User: The target is a DUF2218 domain-containing protein from Sphingomonadaceae.

Target sequence: MFEAEARIATIDSSRYLTEIAKAWVHTYPVRYDALTAEIELPGGQLIMTADGDSLSLRLVGTDHERFDAAKEAVAKHVDRVAEHDTGVRCVWHEIS

Starting minibinder: MTMEDFVEYAREEGGPRVGRKVRRAIEEYMEDNEAIWEASTEEERENIMANLAADYVEEAAEEAANQ

Predicted structure:
Amino acid sequence: MFEAEARIATIDSSRYLTEIAKAWVHTYPVRYDALTAEIELPGGQLIMTADGDSLSLRLVGTDHERFDAAKEAVAKHVDRVAEHDTGVRCVWHEIS
Amino acid sequence: MTMEDFVEYAREEGGPRVGRKVRRAIEEYMEDNEAIWEASTEEERENIMANLAADYVEEAAEEAANQ
């Protein structure tokens, strides 16, 4: 069992959530609204929650290689959505 | 099956424009999801491409029926 969390400081958290969810809606099971998202990635279940001040991310999976791939893919999508210079980065923290 | 196989399928079913949309969609997926793609099996990659192709072919068929 692998689990990681990230919290991204942004006042634009709902936009981050919806843009990321839309990137996968054609290829994986996605359920989302403006405040929450659940995405079934090959590397695990991604749960996102938009608070006015932040976007909270949680990923839970069972296969180490795919879990690491999913973390990397999520971080890349966060970088893409945050293209303007806010210094926003997705930093995963493993939970044991 | 390869990306070219799915693009050709889409072109045959929905026309040259649909073929180009599918190619772009698969290429964009590979670029945007490189880590997932690299960790995927051949069967999983084929399923991703098949899903993308099917979505665009279905969209084109619906557009034609609603003209």
């Amino acid at each position: 069992m692998f689990e990681a969390e990230a919290r991204i400081a942004t006042i634009d958290s709902s936009r981050y959530l919806t843009e990321i969810a839309k990137a996968w809606v054609h290829t994986y099971p996605v359920r989302y609204d403006a405040l929450t998202a659940e995405i079934e990635l090959p590397g695990g279940q991604l749960i996102m929650t938009a608070d006015g001040d932040s976007l909270s991310l949680r990923l839970v999976g069972t296969d180490h290689e795919r879990f690491d791939a999913a973390k990397e893919a999520v971080a890349k999508h966060v970088d893409r959505v945050a293209e303007h210079d806010t210094g926003v980065r997705c930093v995963w923290h493993e939970i044991s | 099956m390869t990306m070219e196989d799915f693009v050709e399928y889409a072109r045959e079913e929905g026309g040259p424009r649909v073929g180009r949309k599918v190619r772009r969609a698969i290429e964009e997926y590979m670029e945007d999801n490189e880590a997932i793609w690299e960790a995927s099996t051949e069967e999983e990659r084929e399923n991703i491409m098949a899903n993308l192709a099917a979505d665009y072919v279905e969209e084109a068929a619906e557009e034609a029926a609603n003209q």

Advisor: All structures and binding effects here, however believable, are computed rather than measured.

User: The first candidate changes the binder's Y to Q at position 29 and E to R at position 44. What happens?

Advisor: Y29 rests against target T27 and Y28, hydrogen bonding to the latter, while E44 forms a salt bridge with target R66. The pair is predicted to impair binding severely. No reliable pose emerges; lost ring packing and repulsion from R66 are both possible causes.

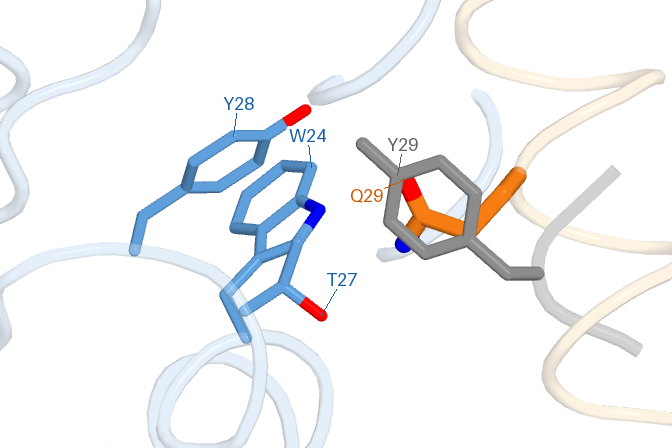
Y to Q at position 29, with the old side chain gray, the new orange, and target W24, T27 and Y28 blue. Dashes in these pictures mark polar contacts in a single prediction; only those that persist from model to model count as bonds in the text.

User: What about N to T at position 33 with I to Y at position 36?

Advisor: Binder loop residue N33 hydrogen bonds to target W24 and H77, and I36 contacts target P42 and A73. This candidate underperforms the starting design in silico. Its placement is uncertain, and neither replacement can be singled out.

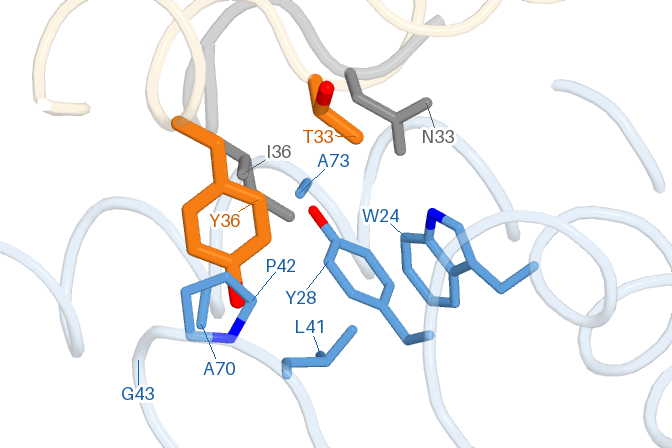
N to T at position 33 and I to Y at position 36, near target W24, P42 and A73.

User: And Y to R at position 29 alone, replacing the ring against target T27 and Y28?

Advisor: That is predicted to impair binding. There is no dependable pose, but a flexible, charged chain may substitute poorly for the ring.

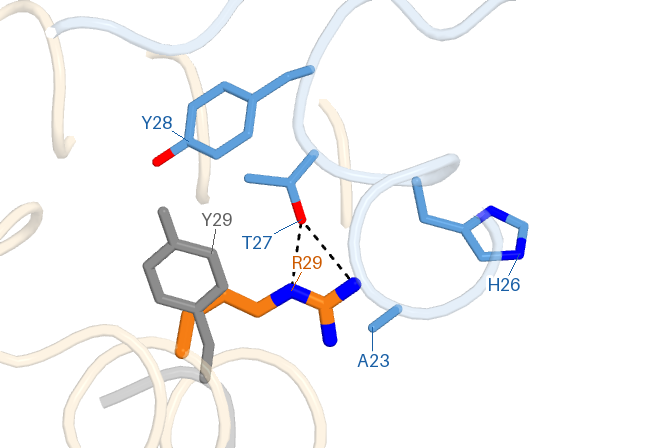
Y to R at position 29, near target T27 and Y28.

User: Suppose N to L at position 33 accompanies N to L at position 51?

Advisor: N33 bonds to target W24 and H77, whereas N51 only grazes target H26 and T27. The combination badly underperforms in silico. Without a credible pose, contacts cannot apportion the damage.

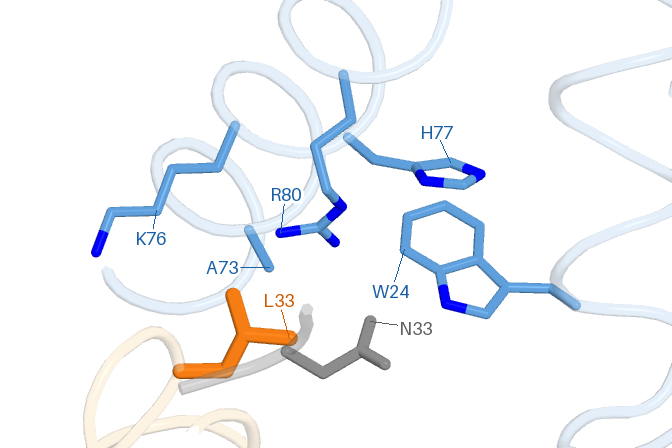
N to L at position 33, near target W24 and H77.

User: Binder I48, in helix 4, just brushes target T27 and Y28. How does I to E at position 48 fare?

Advisor: Predicted binding is about the same. Glutamate leans on Y28 and hydrogen bonds to it, perhaps only repaying the cost of shedding water.

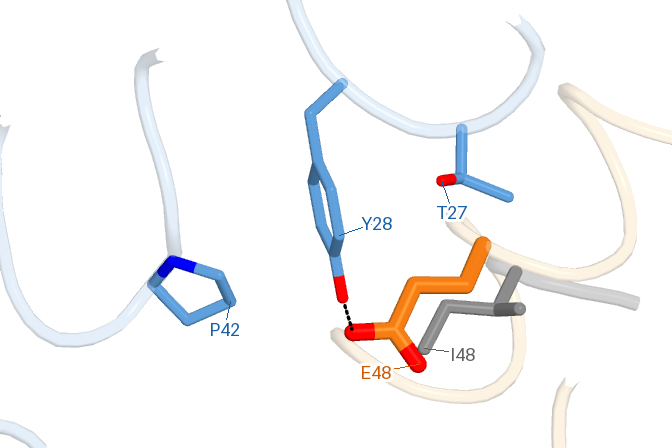
I to E at position 48, near target T27, Y28 and P42.

User: What does N to L at position 33 do alone, removing the amide that meets target W24 and H77?

Advisor: It is predicted to impair binding greatly, even with N51 intact. No trustworthy pose results, plausibly because leucine's side chain cannot hydrogen bond.

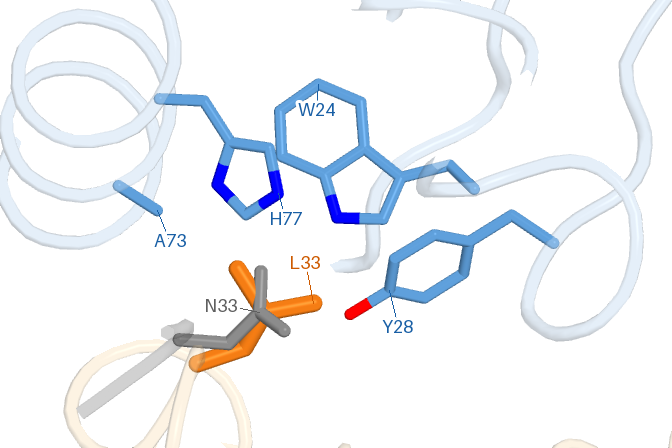
N to L at position 33, among target W24, Y28, A73 and H77.

User: And E to Q at position 34, where helix 3 makes no lasting target contact?

Advisor: It roughly ties in silico, leaving the starting design as the incumbent. Glutamine finds no regular partner either, so this charge seems unimportant.

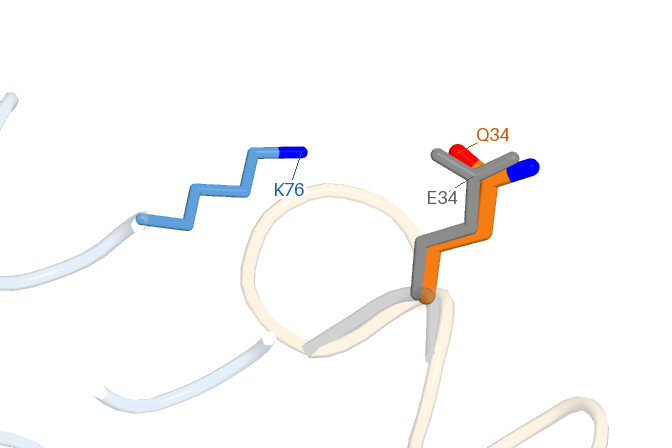
E to Q at position 34, with target K76.

User: Binder D55, in helix 4, hydrogen bonds to target H26. What follows from D to H at position 55?

Advisor: This candidate outperforms in silico and becomes the incumbent. Histidine keeps the bond and also lies against H26, so added ring contact probably helps.

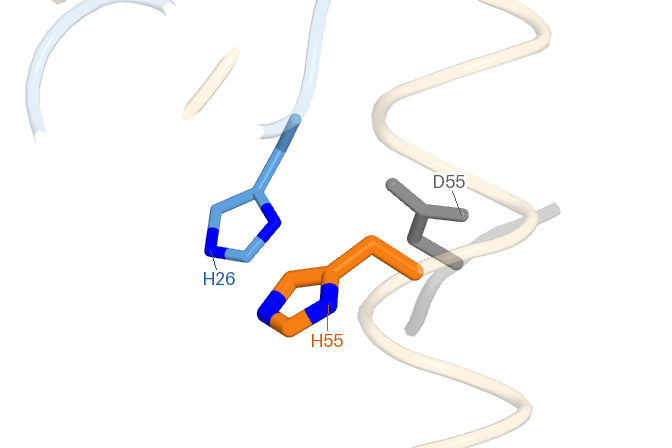
D to H at position 55, beside target H26.

User: Then H to L at position 55, replacing that bonded ring beside target H26?

Advisor: Predicted binding hardly moves, and H55 stays. Leucine touches H26 without the bond, suggesting that packing matters most here.

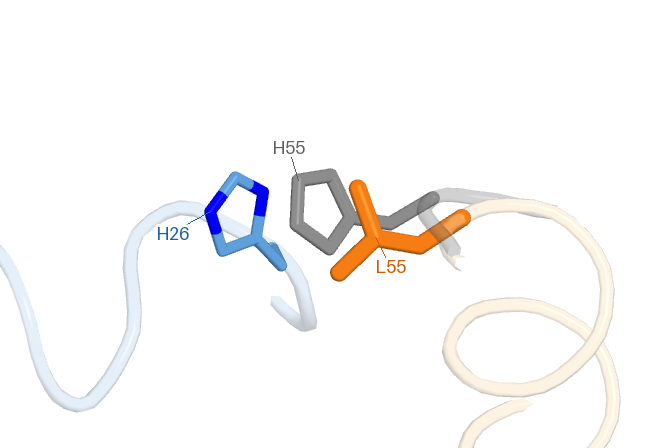
H to L at position 55, beside target H26.

User: In the incumbent, I48 sits against target T27 and Y28. What about I to V at position 48?

Advisor: The replacement is predicted to improve binding greatly and is carried forward. Valine retains both contacts, while binder I36 gains contact with target A70, and binder A39 with target R66. The smaller side chain may let helix 3 settle closer.

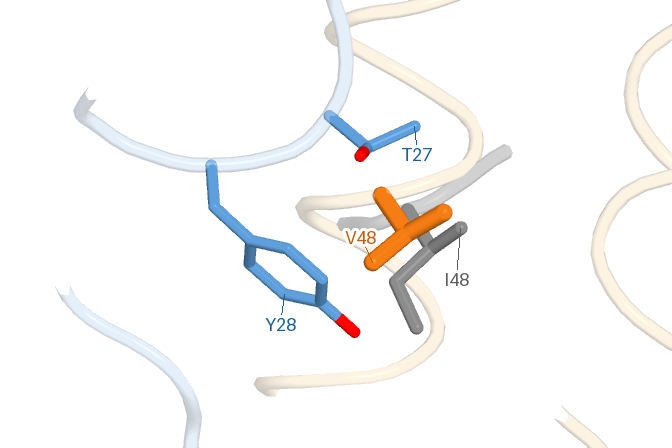
I to V at position 48, near target T27 and Y28.

User: How does N to T at position 33 fare alone, given asparagine's bonds to target W24 and H77?

Advisor: It comes out about level in silico, so N33 remains. Threonine bonds to W24 and rests on it, perhaps offsetting the missing H77 bond. Binder I36 also reaches target L41, while A39 leaves target R66. This casts suspicion on tyrosine at 36 in the earlier pair, though the background differs.

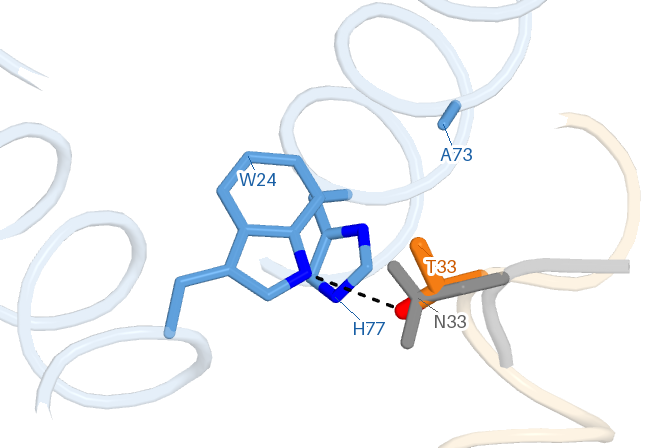
N to T at position 33, near target W24, A73 and H77.

User: Binder A35, in helix 3, nestles against target A69 and E72. What of A to L at position 35?

Advisor: Leucine underperforms in silico. It touches the same residues, so the contacts offer no explanation, though space may be tight.

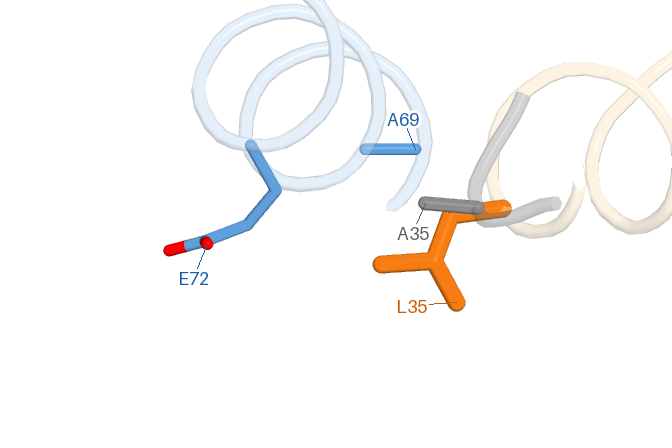
A to L at position 35, beside target A69 and E72.

User: Binder N51 now hydrogen bonds to the backbone of target T27. And N to M at position 51?

Advisor: That is predicted to impair binding. Methionine merely skims target H26 and T27, and binder A39 loses contact with target R66. Losing the backbone bond is a likely cause.

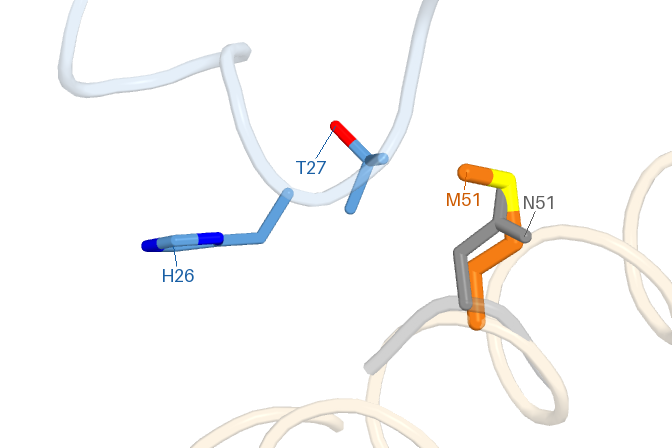
N to M at position 51, near target H26 and T27.

User: What about Y to F at position 29 with E to Q at position 44?

Advisor: Y29 contacts target T27 and Y28, bonding to Y28, and E44 pairs with the charge of target R66. This candidate outperforms the incumbent in silico, and both replacements are kept. F29 preserves the packing without the bond. Q44 hydrogen bonds to R66 and touches target P42, while binder A39 gains a backbone hydrogen bond with R66. The hydroxyl and salt bridge appear dispensable, but neither replacement earns separate credit.

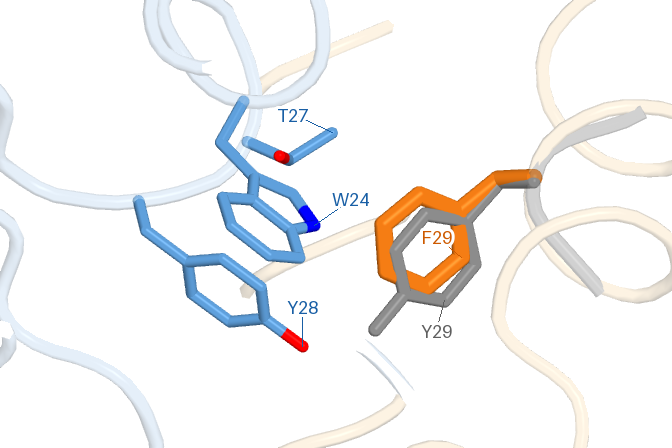
Y to F at position 29, near target W24, T27 and Y28.

User: And N to Q at position 33, lengthening the side chain bonded to target W24 and H77?

Advisor: In silico, it underperforms by a wide margin. Glutamine keeps both bonds and presses on W24, and binder N51 gains packing against target T27, but binder E31 loses its backbone bond with target K76. The extra length may displace the loop.

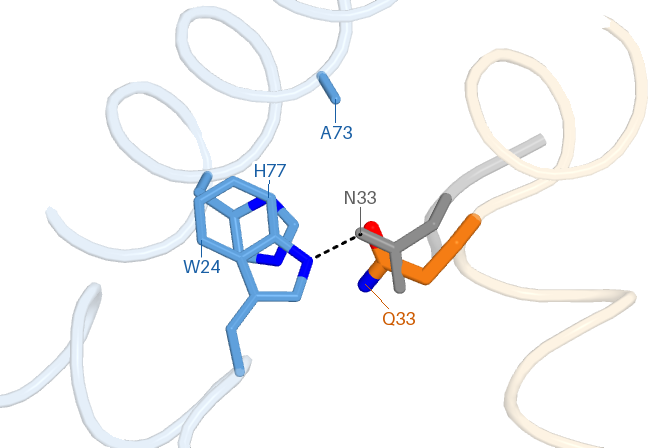
N to Q at position 33, near target W24, A73 and H77.

User: What about E to S at position 31, the helix 2 residue with that backbone bond to target K76?

Advisor: Predicted binding is essentially unchanged, and E31 stays. Serine preserves the bond, which presumably needs no particular side chain.

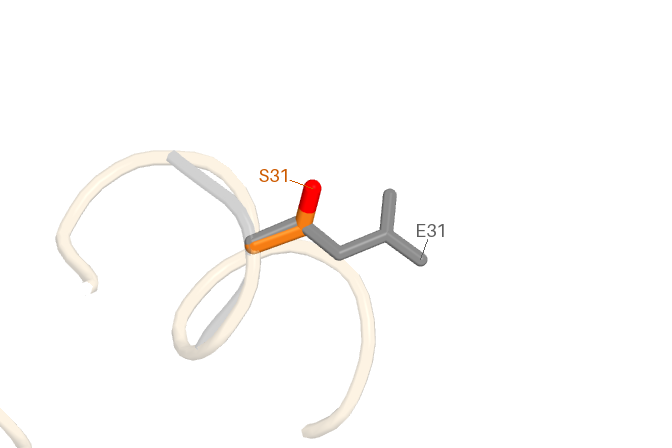
E to S at position 31, with no target residue close enough to draw.

User: And N to K at position 33, again replacing the partner of target W24 and H77?

Advisor: Lysine is predicted to impair binding sharply. It touches W24 but makes neither bond and sits near target R80, which loses its salt bridge with binder D32. Repulsion between positive charges probably compounds the lost bonds.

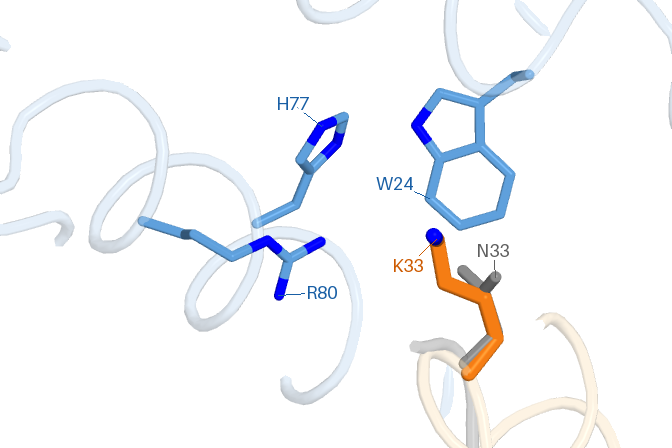
N to K at position 33, near target W24, H77 and R80.

User: Which candidate ranks highest, and what does this target want?

Advisor: The incumbent carrying F29, Q44, V48 and H55 far outperforms the start in silico, with a confidently modelled interface.

Its sequence: MTMEDFVEYAREEGGPRVGRKVRRAIEEFMEDNEAIWEASTEEQRENVMANLAAHYVEEAAEEAANQ

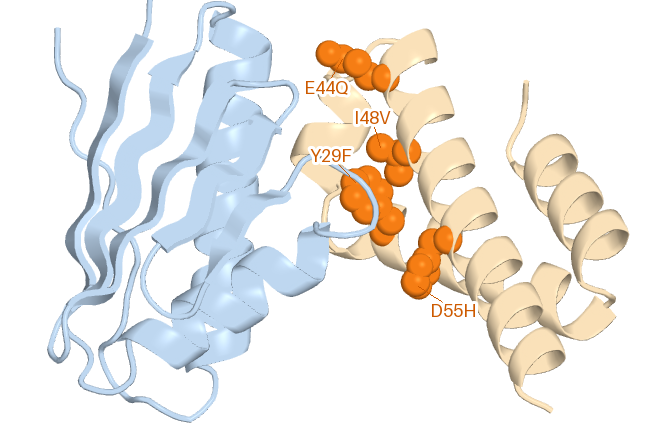
The final complex, with the target pale blue, the binder pale orange and side chains differing from the start as orange spheres.

Against target T27 and Y28, the predictions favor an aromatic ring at binder position 29 and a compact valine at 48, with N51 bonding to the T27 backbone. Target H26 suits a side chain at 55 that can pack, histidine or leucine. Position 33 calls for a short, neutral polar residue, asparagine or threonine, facing target W24. Alanine is preferred at 35, and glutamine at 44 suits target R66, at least alongside F29. Binder D32, I36, A39, L52 and the backbone at 31 also support the modelled interface.

The predictions argue against leucine, glutamine or lysine at 33, arginine at 29, leucine at 35 and methionine at 51. Overall, they favor close fit over extra bulk or simply adding hydrogen bonds.